A leucine near the end of the last helix of an Actinomycetes acyl carrier protein sat where the two chains of a designed antibody Fv met. Beyond it, a short tail ending in valine reached in between the VH and VL domains. Every structure and binding effect described here was predicted by computation, and none was measured.

The target sequence: MSTQLTLDELKEFLARAVGEDESVDLDGDVLDTNLMDLGFDSLAIIDTTSRLERHFKIKIPESAAADIETPRHLLDLVNQQVALAGSTV

The starting Fv: VH: QVQLVQSGAEVKKPGASVKVSCKASGYTFEDSRINWMRQAPGQGLEWMGWINTFDGDATYADKFQGRVTFTLDTSISTAYMELSRLRSDDTAVYYCARRPLSVLSIEDYGEIWGQGTLVTVSS VL: DVVMTQSPLSLPVTLGQPASISCRSSQSLDFYDGKNLLHWYLQKPGQSPQLLIYLASYRFSGVPDRFSGSGSGTDFTLKISRVEAEDVGVYYCMQGFQLPPTFGQGTKLEIK

The two are predicted to dock like this:
């Protein structure tokens, strides 16, 4: 069965990208909130993206990764790659 | 021009092995997934597995686990499929097919197939 | 494994007439955002399979617009609005939802 990335899973990946002294509020509907406004800098987003690539065995284009602004953008981008990676021969 | 060119037809005896090559040109080899399929004469298509050219990670269909091995030679942009302990029902045309590991949008999807390699297994 | 069932298995068609091929899966192929992991291939005589439609409804590059795909969940349809001589061959649906990817039995389209 193909496994898609869920918002709850994405929140777990994002939470790992901040330091242990940091907490971020991912409760509620954060899907369209800018990741920088949620407390994730560029390095945290890059780290999260790299871990998602390893977990799903996908490759996220570097130019697409640079345009990630919200959890929705990241979720959709990952699930697009997972769908295409598993969908044709 | 993007192409996959496979090695030529092979005739083998039962118990032997065959190694089919699939040489890529016209794209970045390391950013791809190479699938292997086969098609017995007059029959449909059967997936054998894939290999990611990025890291060499391979996935094999259960039916072929233990008999098939996928390998890469990135220096010549070539993927290989080796099938061992051949039997007569392995007679088929073997195909490689490539897709990129990622795309910027769904409309940019690319897929190419090699021309196929007939492997005949007979005593 | 997900079983893919095509109908009809043999499809004789008069040139210029429409054709329709059905594909049914043993489980839903709905993945995310309405995308269904169902694809259509044509294998012309003596050739490798070629992709026609991916994700149920997206036309692959270079495929004429007389080909269209539709459906969701378990029921999918490939339509050819006006069959041409070059459309002869075997049409396969394939699911990419679950490993192993599996193909339908094929539908042989012929001009009668």
């Amino acid at each position: 069965m193909s496994t898609q990335l869920t918002l709850d899973e994405l929140k777990e990946f994002l939470a790992r990208a901040v330091g242990e002294d940091e907490s971020v509020d991912l409760d509620g509907d954060v899907l369209d909130t800018n990741l920088m406004d949620l407390g994730f800098d560029s390095l945290a987003i890059i780290d999260t993206t790299s871990r998602l690539e390893r977990h799903f065995k996908i490759k996220i284009p570097e130019s697409a990764a640079a345009d990630i602004e919200t959890p929705r953008h990241l979720l959709d981008l990952v699930n697009q790659q997972v769908a295409l990676a598993g969908s044709t021969v | 021009q993007v192409q996959l060119v496979q090695s030529g037809a092979e005739v083998k005896k039962p118990g032997a092995s065959v190694k089919v090559s699939c040489k890529a040109s016209g794209y970045t080899f390391e950013d791809s997934r190479i699938n292997w399929m086969r098609q017995a004469p007059g029959q449909g298509l059967e997936w054998m597995g894939w290999i990611n050219t990025f890291d060499g990670d391979a996935t094999y269909a259960d039916k072929f686990q233990g008999r098939v091995t996928f390998t890469l030679d990135t220096s010549i942009s070539t993927a290989y499929m080796e099938l061992s302990r051949l039997r007569s029902d392995d007679t088929a045309v073997y195909y490689c097919a490539r897709r990129p590991l990622s795309v910027l949008s769904i409309e940019d999807y690319g897929e190419i197939w090699g021309q196929g390699t007939l492997v005949t297994v007979s005593s | 494994d997900v079983v893919m069932t095509q109908s009809p298995l043999s499809l004789p068609v008069t040139l210029g007439q429409p054709a329709s091929i059905s594909c049914r899966s043993s489980q839903s192929l709905d993945f995310y955002d309405g995308k269904n992991l169902l694809h259509w291939y044509l294998q012309k005589p003596g050739q490798s399979p070629q992709l026609l439609i991916y994700l149920a409804s997206y036309r692959f590059s270079g495929v004429p617009d007389r080909f269209s795909g539709s459906g969701s969940g378990t029921d999918f349809t490939l339509k050819i609005s006006r069959v041409e001589a070059e459309d002869v061959g075997v049409y396969y649906c394939m699911q990419g939802f679950q490993l192993p990817p599996t193909f339908g039995q094929g539908t042989k389209l012929e001009i009668k």

Binder residues carry a VH or VL label and are numbered sequentially along each chain; unlabelled residues belong to the target. At the start, that leucine, L84, lay against VH R99, VH Y109 and VL L55. CDR-L1 covered the helix around N79 and A83, and VH D57 formed a salt bridge with K57. Each variant was made from the best design so far, called the parent, and compared with it.

## Variant 1: VH R99L

With VH R99L, the Fv was predicted to bind far more weakly. The CDR-H3 arginine had hydrogen-bonded to the backbone of L84 and rested against L84, A85 and T88. Leucine is shorter and its side chain cannot donate a hydrogen bond, which may explain the loss, but the variant could not be placed reliably on the target.

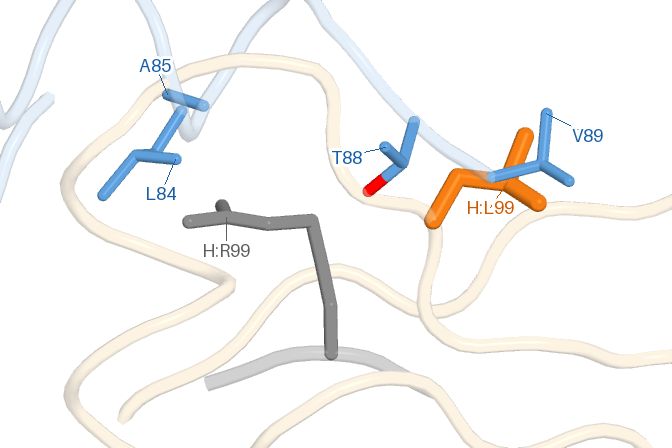
VH R99L laid onto the parent's pose, with the old side chain in gray, the new one in orange and target L84, A85, T88 and V89 in blue. The close-ups each come from a single predicted structure, whose polar contacts are dashed; the discussion ignores those that don't recur across predictions.

## Variant 2: VL Q98W

The CDR-L3 swap VL Q98W left predicted binding about the same. Glutamine had leaned on M1, whereas the larger tryptophan only grazed it. Elsewhere, gains such as VH W50 meeting S87 may have offset losses, including the hydrogen bond from VH R99 to L84. The swap was not kept.

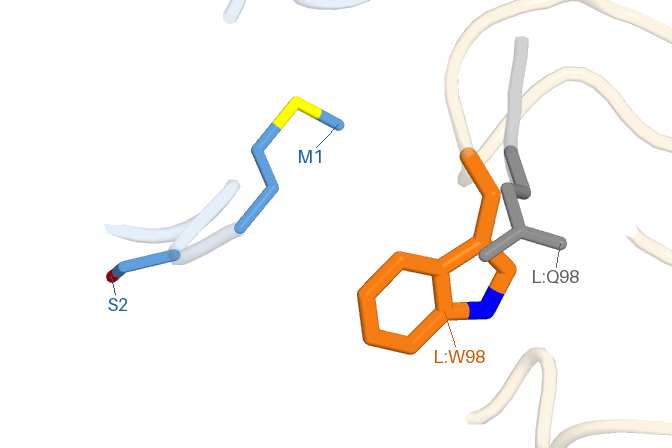
VL Q98W beside target M1 and S2.

## Variant 3: VH Y109S/VL Y32E

Pairing VH Y109S with VL Y32E gave a design predicted to bind much more weakly. VH Y109 had touched L84 and hydrogen-bonded to T88, while VL Y32 had covered N79. No dependable pose emerged. Lost aromatic surface is a plausible cause, as is a new negative charge near D76, but neither swap was tested alone.

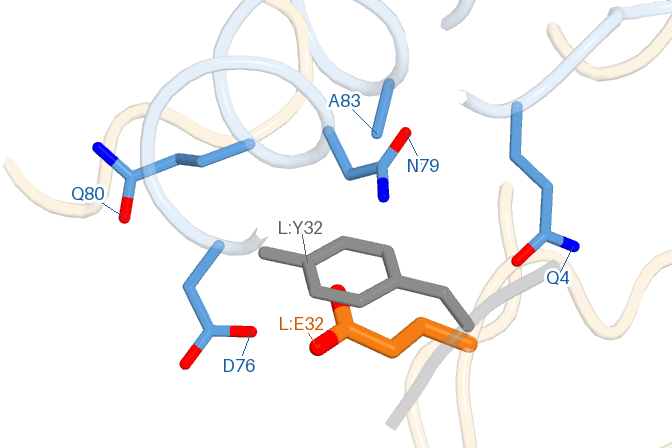
VL Y32E laid onto the parent's pose, near target Q4, D76, N79, Q80 and A83.

## Variant 4: VH S102G

The VH S102G variant was predicted to bind far more tightly and became the parent. In CDR-H3, serine had sat against K59 and P61; glycine instead made a backbone hydrogen bond to Q81. Having no side chain, it probably let the loop settle into a closer fit. VH L101 also reached A85, and VL G96 paired backbones with S87, although VH N35 and VH M37 left V89 and VH R99 lost its hydrogen bond to L84.

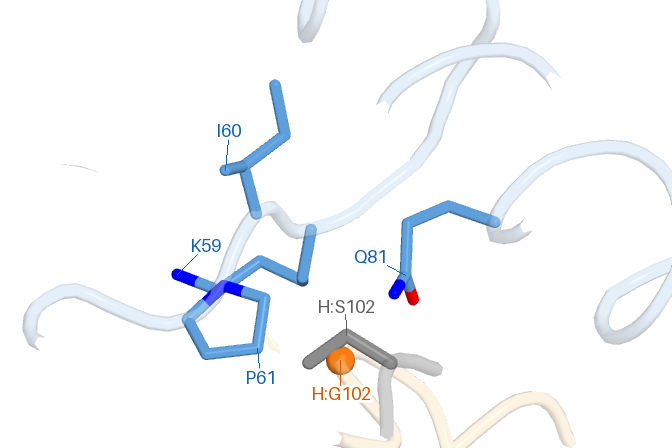
VH S102G with target K59, I60, P61 and Q81.

## Variant 5: VL F31N

Predicted binding weakened sharply with VL F31N. The CDR-L1 phenylalanine had spanned T3 and Q4 near the target's N-terminus and V82 and A83 on the helix, with a backbone hydrogen bond to Q4. Asparagine only brushed Q4, N79 and A83, suggesting that a small polar group could not fill the space the ring had occupied.

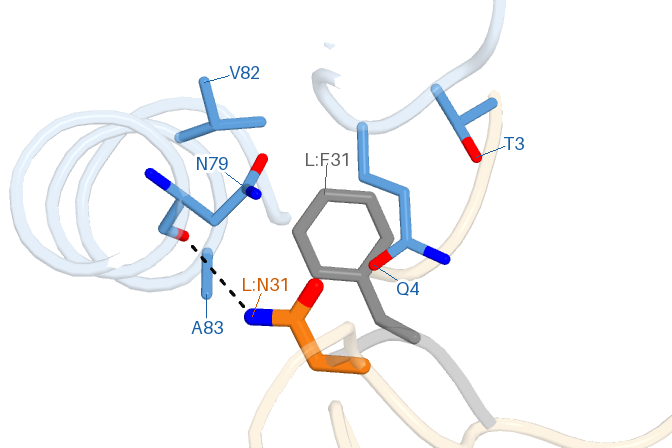
VL F31N among target T3, Q4, N79, V82 and A83.

## Variant 6: VH Y109L/VL F97L

The double swap VH Y109L/VL F97L was predicted to bind more tightly, and both changes were carried forward. VH L109 touched L84 more lightly than tyrosine had. At VL 97, backbone hydrogen bonding moved from S2 and S87 to T88. VL H39 also gained a hydrogen bond to the G86 backbone, and VL Y32 reached Q4 and L75. The tail may have found a better seat, though the credit cannot be divided between the swaps.

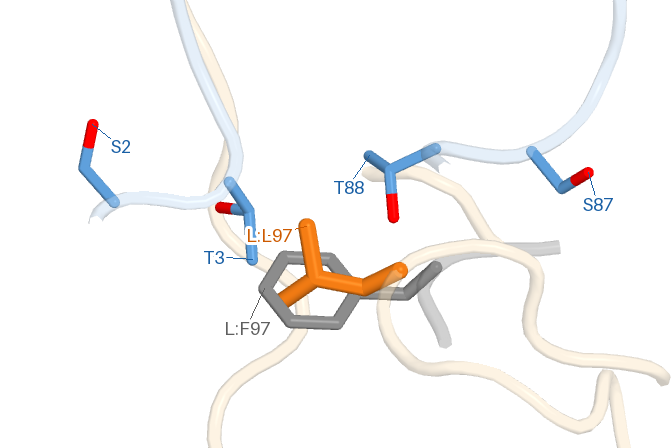
VL F97L near target S2, T3, S87 and T88.

## Variant 7: VH G110N/VL K35L

VH G110N/VL K35L tightened predicted binding, making this variant the new parent. VH 110 in CDR-H3 had no lasting contact with the target before or after, and VL 35 in CDR-L1 merely skimmed A83 either way. Nearby, VH L109 settled against L84 and VH R99 against G86, while VL Y54 lost its hold on A83 and L84. The effect may have been indirect, as the swapped residues' own contacts did not explain it.

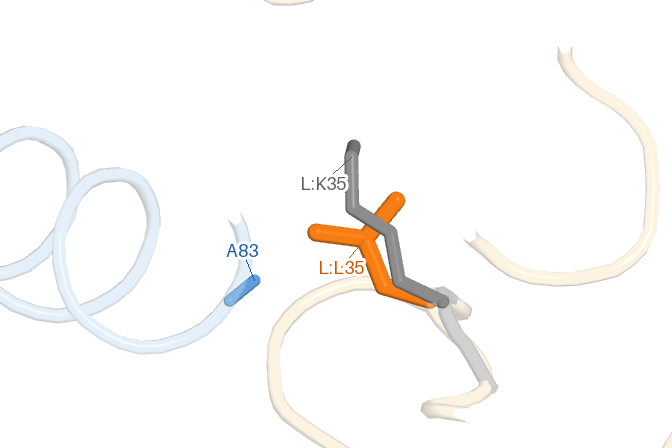
VL K35L next to target A83.

## Variant 8: VH I106L/VL Y32I

A design carrying VH I106L/VL Y32I was predicted to bind far more weakly. Leucine at VH 106 kept L84 but let go of Q80. VL Y32 had lain across L75, D76 and N79 and hydrogen-bonded to D76; isoleucine, with no polar group, retained only N79. Both swaps thinned the coverage of the helix, so either could have contributed.

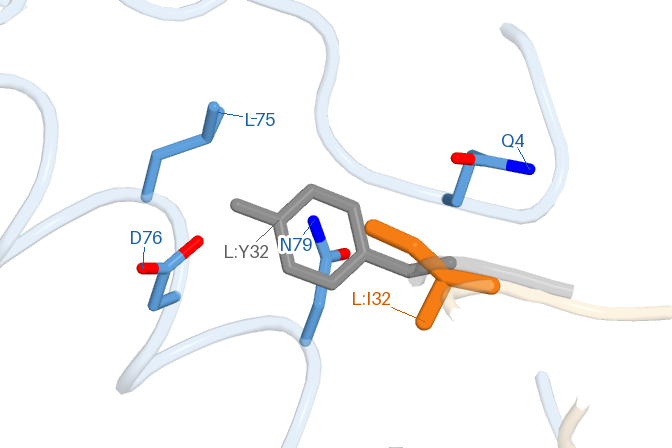
VL Y32I facing target Q4, L75, D76 and N79.

## Variant 9: VL Y32S/L99I

Weaker binding was predicted for VL Y32S/L99I. Serine kept N79 but seemed too short to carry its hydroxyl to D76, and isoleucine in CDR-L3 lost the contact that leucine had made with V89. VL D33 also ended up close to D76, where the two negative charges may have repelled each other.

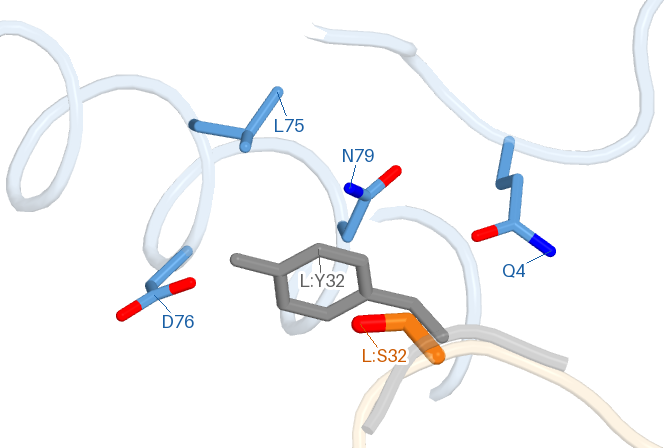
VL Y32S with target Q4, L75, D76 and N79.

## Variant 10: VH A58T

VH A58T made no appreciable difference to predicted binding, so the parent stayed. Although this CDR-H2 position adjoined the salt-bridging VH D57, neither alanine nor threonine held a steady contact with the target.

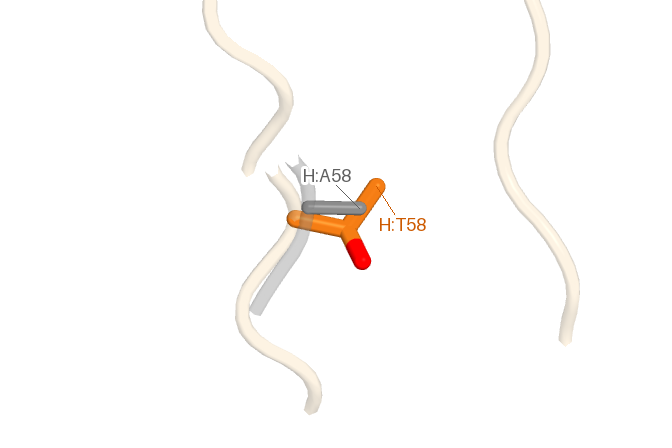
VH A58T, with no target residue close enough to be drawn.

## Variant 11: VL Y32H/L97N

The VL Y32H/L97N variant was predicted to bind about as tightly as the parent and was not adopted. Histidine preserved the packing against L75 and N79 and the hydrogen bond to D76, and added one to N79. Asparagine at VL 97 lost the backbone hydrogen bond to T88 and only grazed S2 and T3. A polar ring appeared able to stand in for tyrosine, though opposing effects of the two swaps could have cancelled.

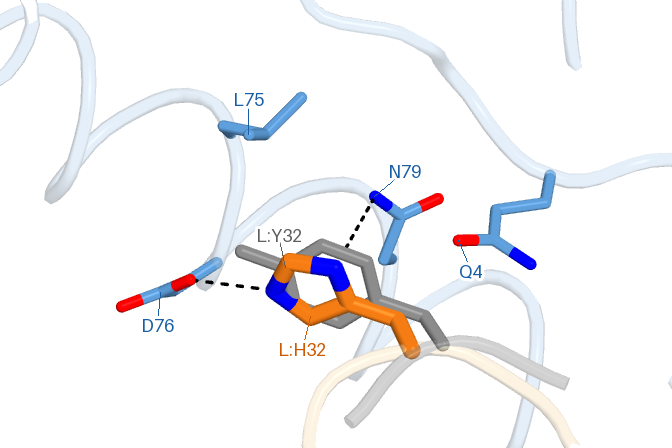
VL Y32H beside target Q4, L75, D76 and N79.

## Variant 12: VH F29L

Predicted binding was essentially unchanged by VH F29L, which was not retained. Neither side chain at this CDR-H1 position steadily engaged the target, so trading one hydrophobic residue for another presumably mattered little to the interface.

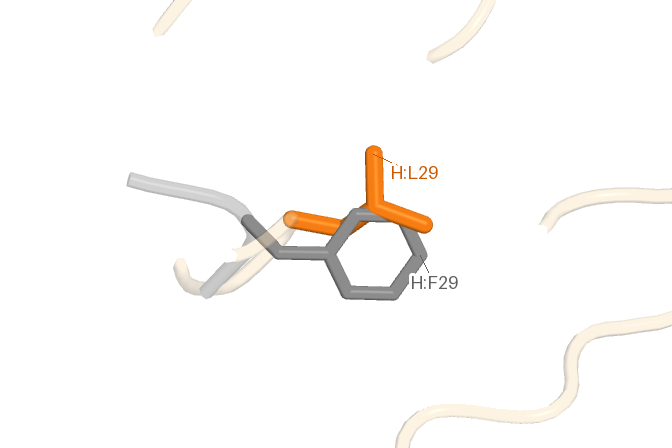
VH F29L, too far from the target for any of its residues to appear.

## Variant 13: VH R33I/V103P

With VH R33I/V103P, the Fv was predicted to bind much more weakly. Isoleucine in CDR-H1 gave up the arginine's hydrogen bond to the K57 backbone. VH V103 had touched L84 and bonded through its backbone to Q81, but proline lay against K59 and P61 in a shifted pose. Proline lacks a backbone NH and restricts loop shape, so it may have unsettled CDR-H3, though its effect was not isolated.

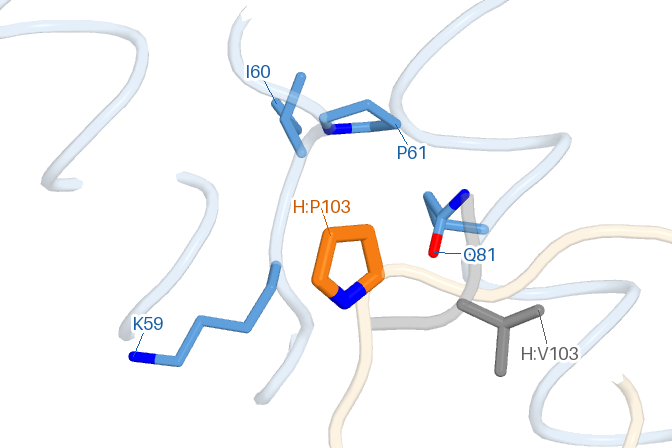
VH V103P near target K59, I60, P61 and Q81, with the parent laid onto the new pose.

## Variant 14: VH D57E/R99F

VH D57E/R99F brought a large drop in predicted binding strength. Glutamate maintained the salt bridge to K57, but phenylalanine kept none of the arginine's contacts with L84, A85 and G86. The pose moved, breaking the hydrogen bonds from VH G102 to Q81 and from VL G96 to T88. These changes cast more suspicion on the rigid ring at VH 99 than on the longer acid.

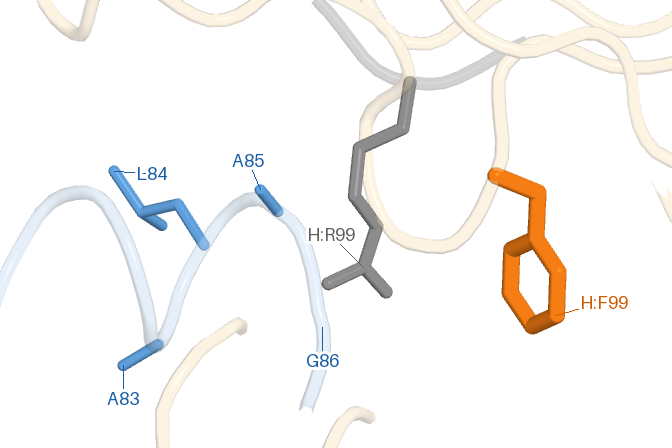
VH R99F with target A83, L84, A85 and G86.

## Variant 15: VH V103P/L104P

Far weaker binding was predicted for VH V103P/L104P. The two positions traded partners as the pose shifted: VH 103 went from L84 to P61, losing its hydrogen bond to Q81, and VH 104 went from P61 to L84. VH I106 and VH L109 both came away from L84. Consecutive prolines probably forced CDR-H3 into a shape that wrapped the helix less well.

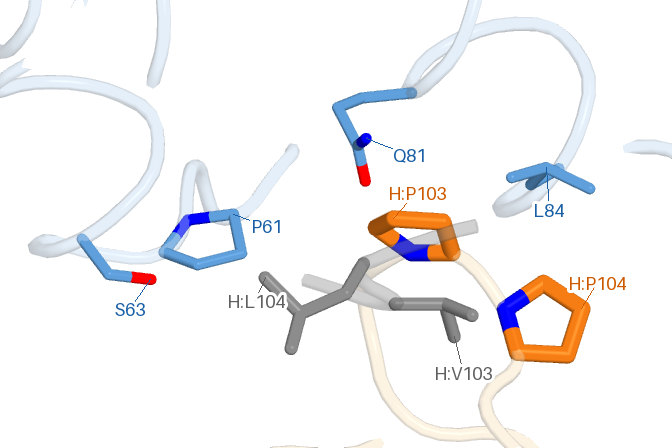
VH V103P/L104P among target P61, S63, Q81 and L84.

## Variant 16: VH N52L/R99L

The pair VH N52L/R99L was predicted to bind more weakly. In CDR-H2, leucine pressed against K57, which asparagine had hardly reached. Leucine at VH 99 kept A85 but lost G86 and the hydrogen bond to L84, and CDR-L3 lost its backbone bonds to T88. Since VH R99L alone had been costly in variant 1, it was the likelier cause, although the drop was smaller in this setting.

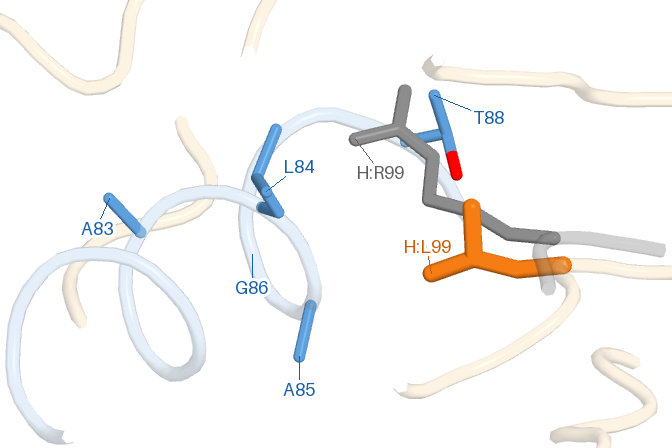
VH R99L beside target A83, L84, A85, G86 and T88.

## Variant 17: VH F54E/VL L37Y

Combining VH F54E with VL L37Y produced a variant predicted to bind far more weakly. VH F54 had rested on K59, and VL L37 on A83. Glutamate might have paired with the lysine, but it removed a flat packing surface, and tyrosine may have been too bulky beside the helix. Without a trustworthy pose, both explanations remained guesses.

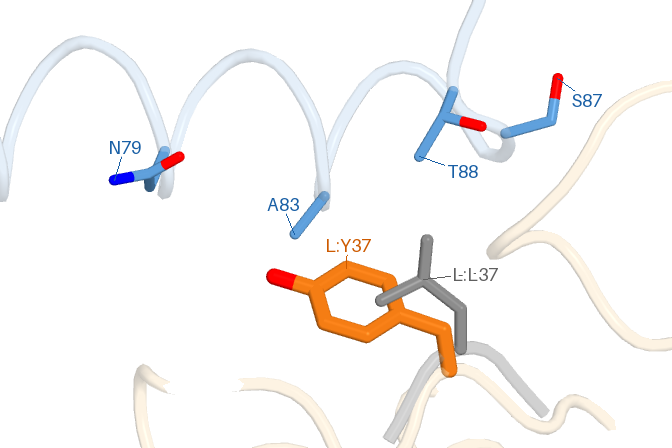
VL L37Y laid onto the parent's pose, near target N79, A83, S87 and T88.

## What the predictions favored

The best design overall was variant 7, which carried VH S102G/Y109L/G110N and VL K35L/F97L. It had a confidently modelled interface and was predicted to bind far more tightly than the start.

Its sequence: VH: QVQLVQSGAEVKKPGASVKVSCKASGYTFEDSRINWMRQAPGQGLEWMGWINTFDGDATYADKFQGRVTFTLDTSISTAYMELSRLRSDDTAVYYCARRPLGVLSIEDLNEIWGQGTLVTVSS VL: DVVMTQSPLSLPVTLGQPASISCRSSQSLDFYDGLNLLHWYLQKPGQSPQLLIYLASYRFSGVPDRFSGSGSGTDFTLKISRVEAEDVGVYYCMQGLQLPPTFGQGTKLEIK

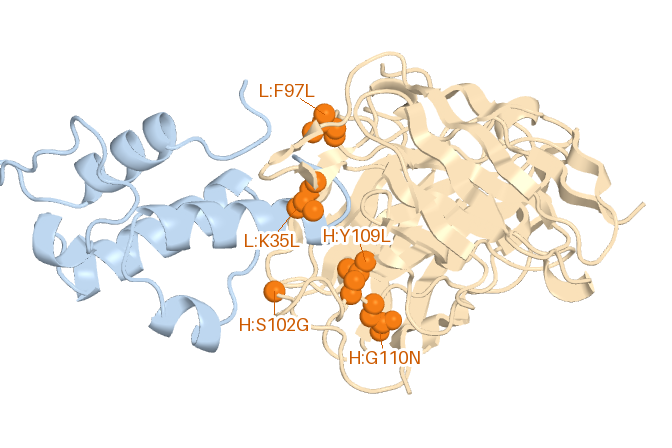
The whole final complex, with the target in pale blue, the binder in pale orange and the side chains that differ from the start as orange spheres.

The predictions favored a CDR-H3 fitted closely around the end of the target's helix. That meant glycine at VH 102, the only swap to help when tested alone, and backbone hydrogen bonds from VH 102 and VH 103 to Q81. Aliphatic side chains at VH 103, VH 106 and VH 109 surrounded L84, while arginine at VH 99 lay along L84 to G86.

On the other chain, they favored a large hydrophobic ring at VL 31 over V82 and A83, and a hydrogen-bonding ring, tyrosine or possibly histidine, at VL 32 facing D76. The best design also held the tail through VL H39 and the CDR-L3 backbone, and met K57 with an acid at VH 57, though these roles were not tested separately.

The clearest swaps to avoid were leucine at VH 99 and asparagine at VL 31. Paired swaps also argued against phenylalanine at VH 99, proline at VH 103 or VH 104, side chains without a ring at VL 32, and VH F54E combined with VL L37Y.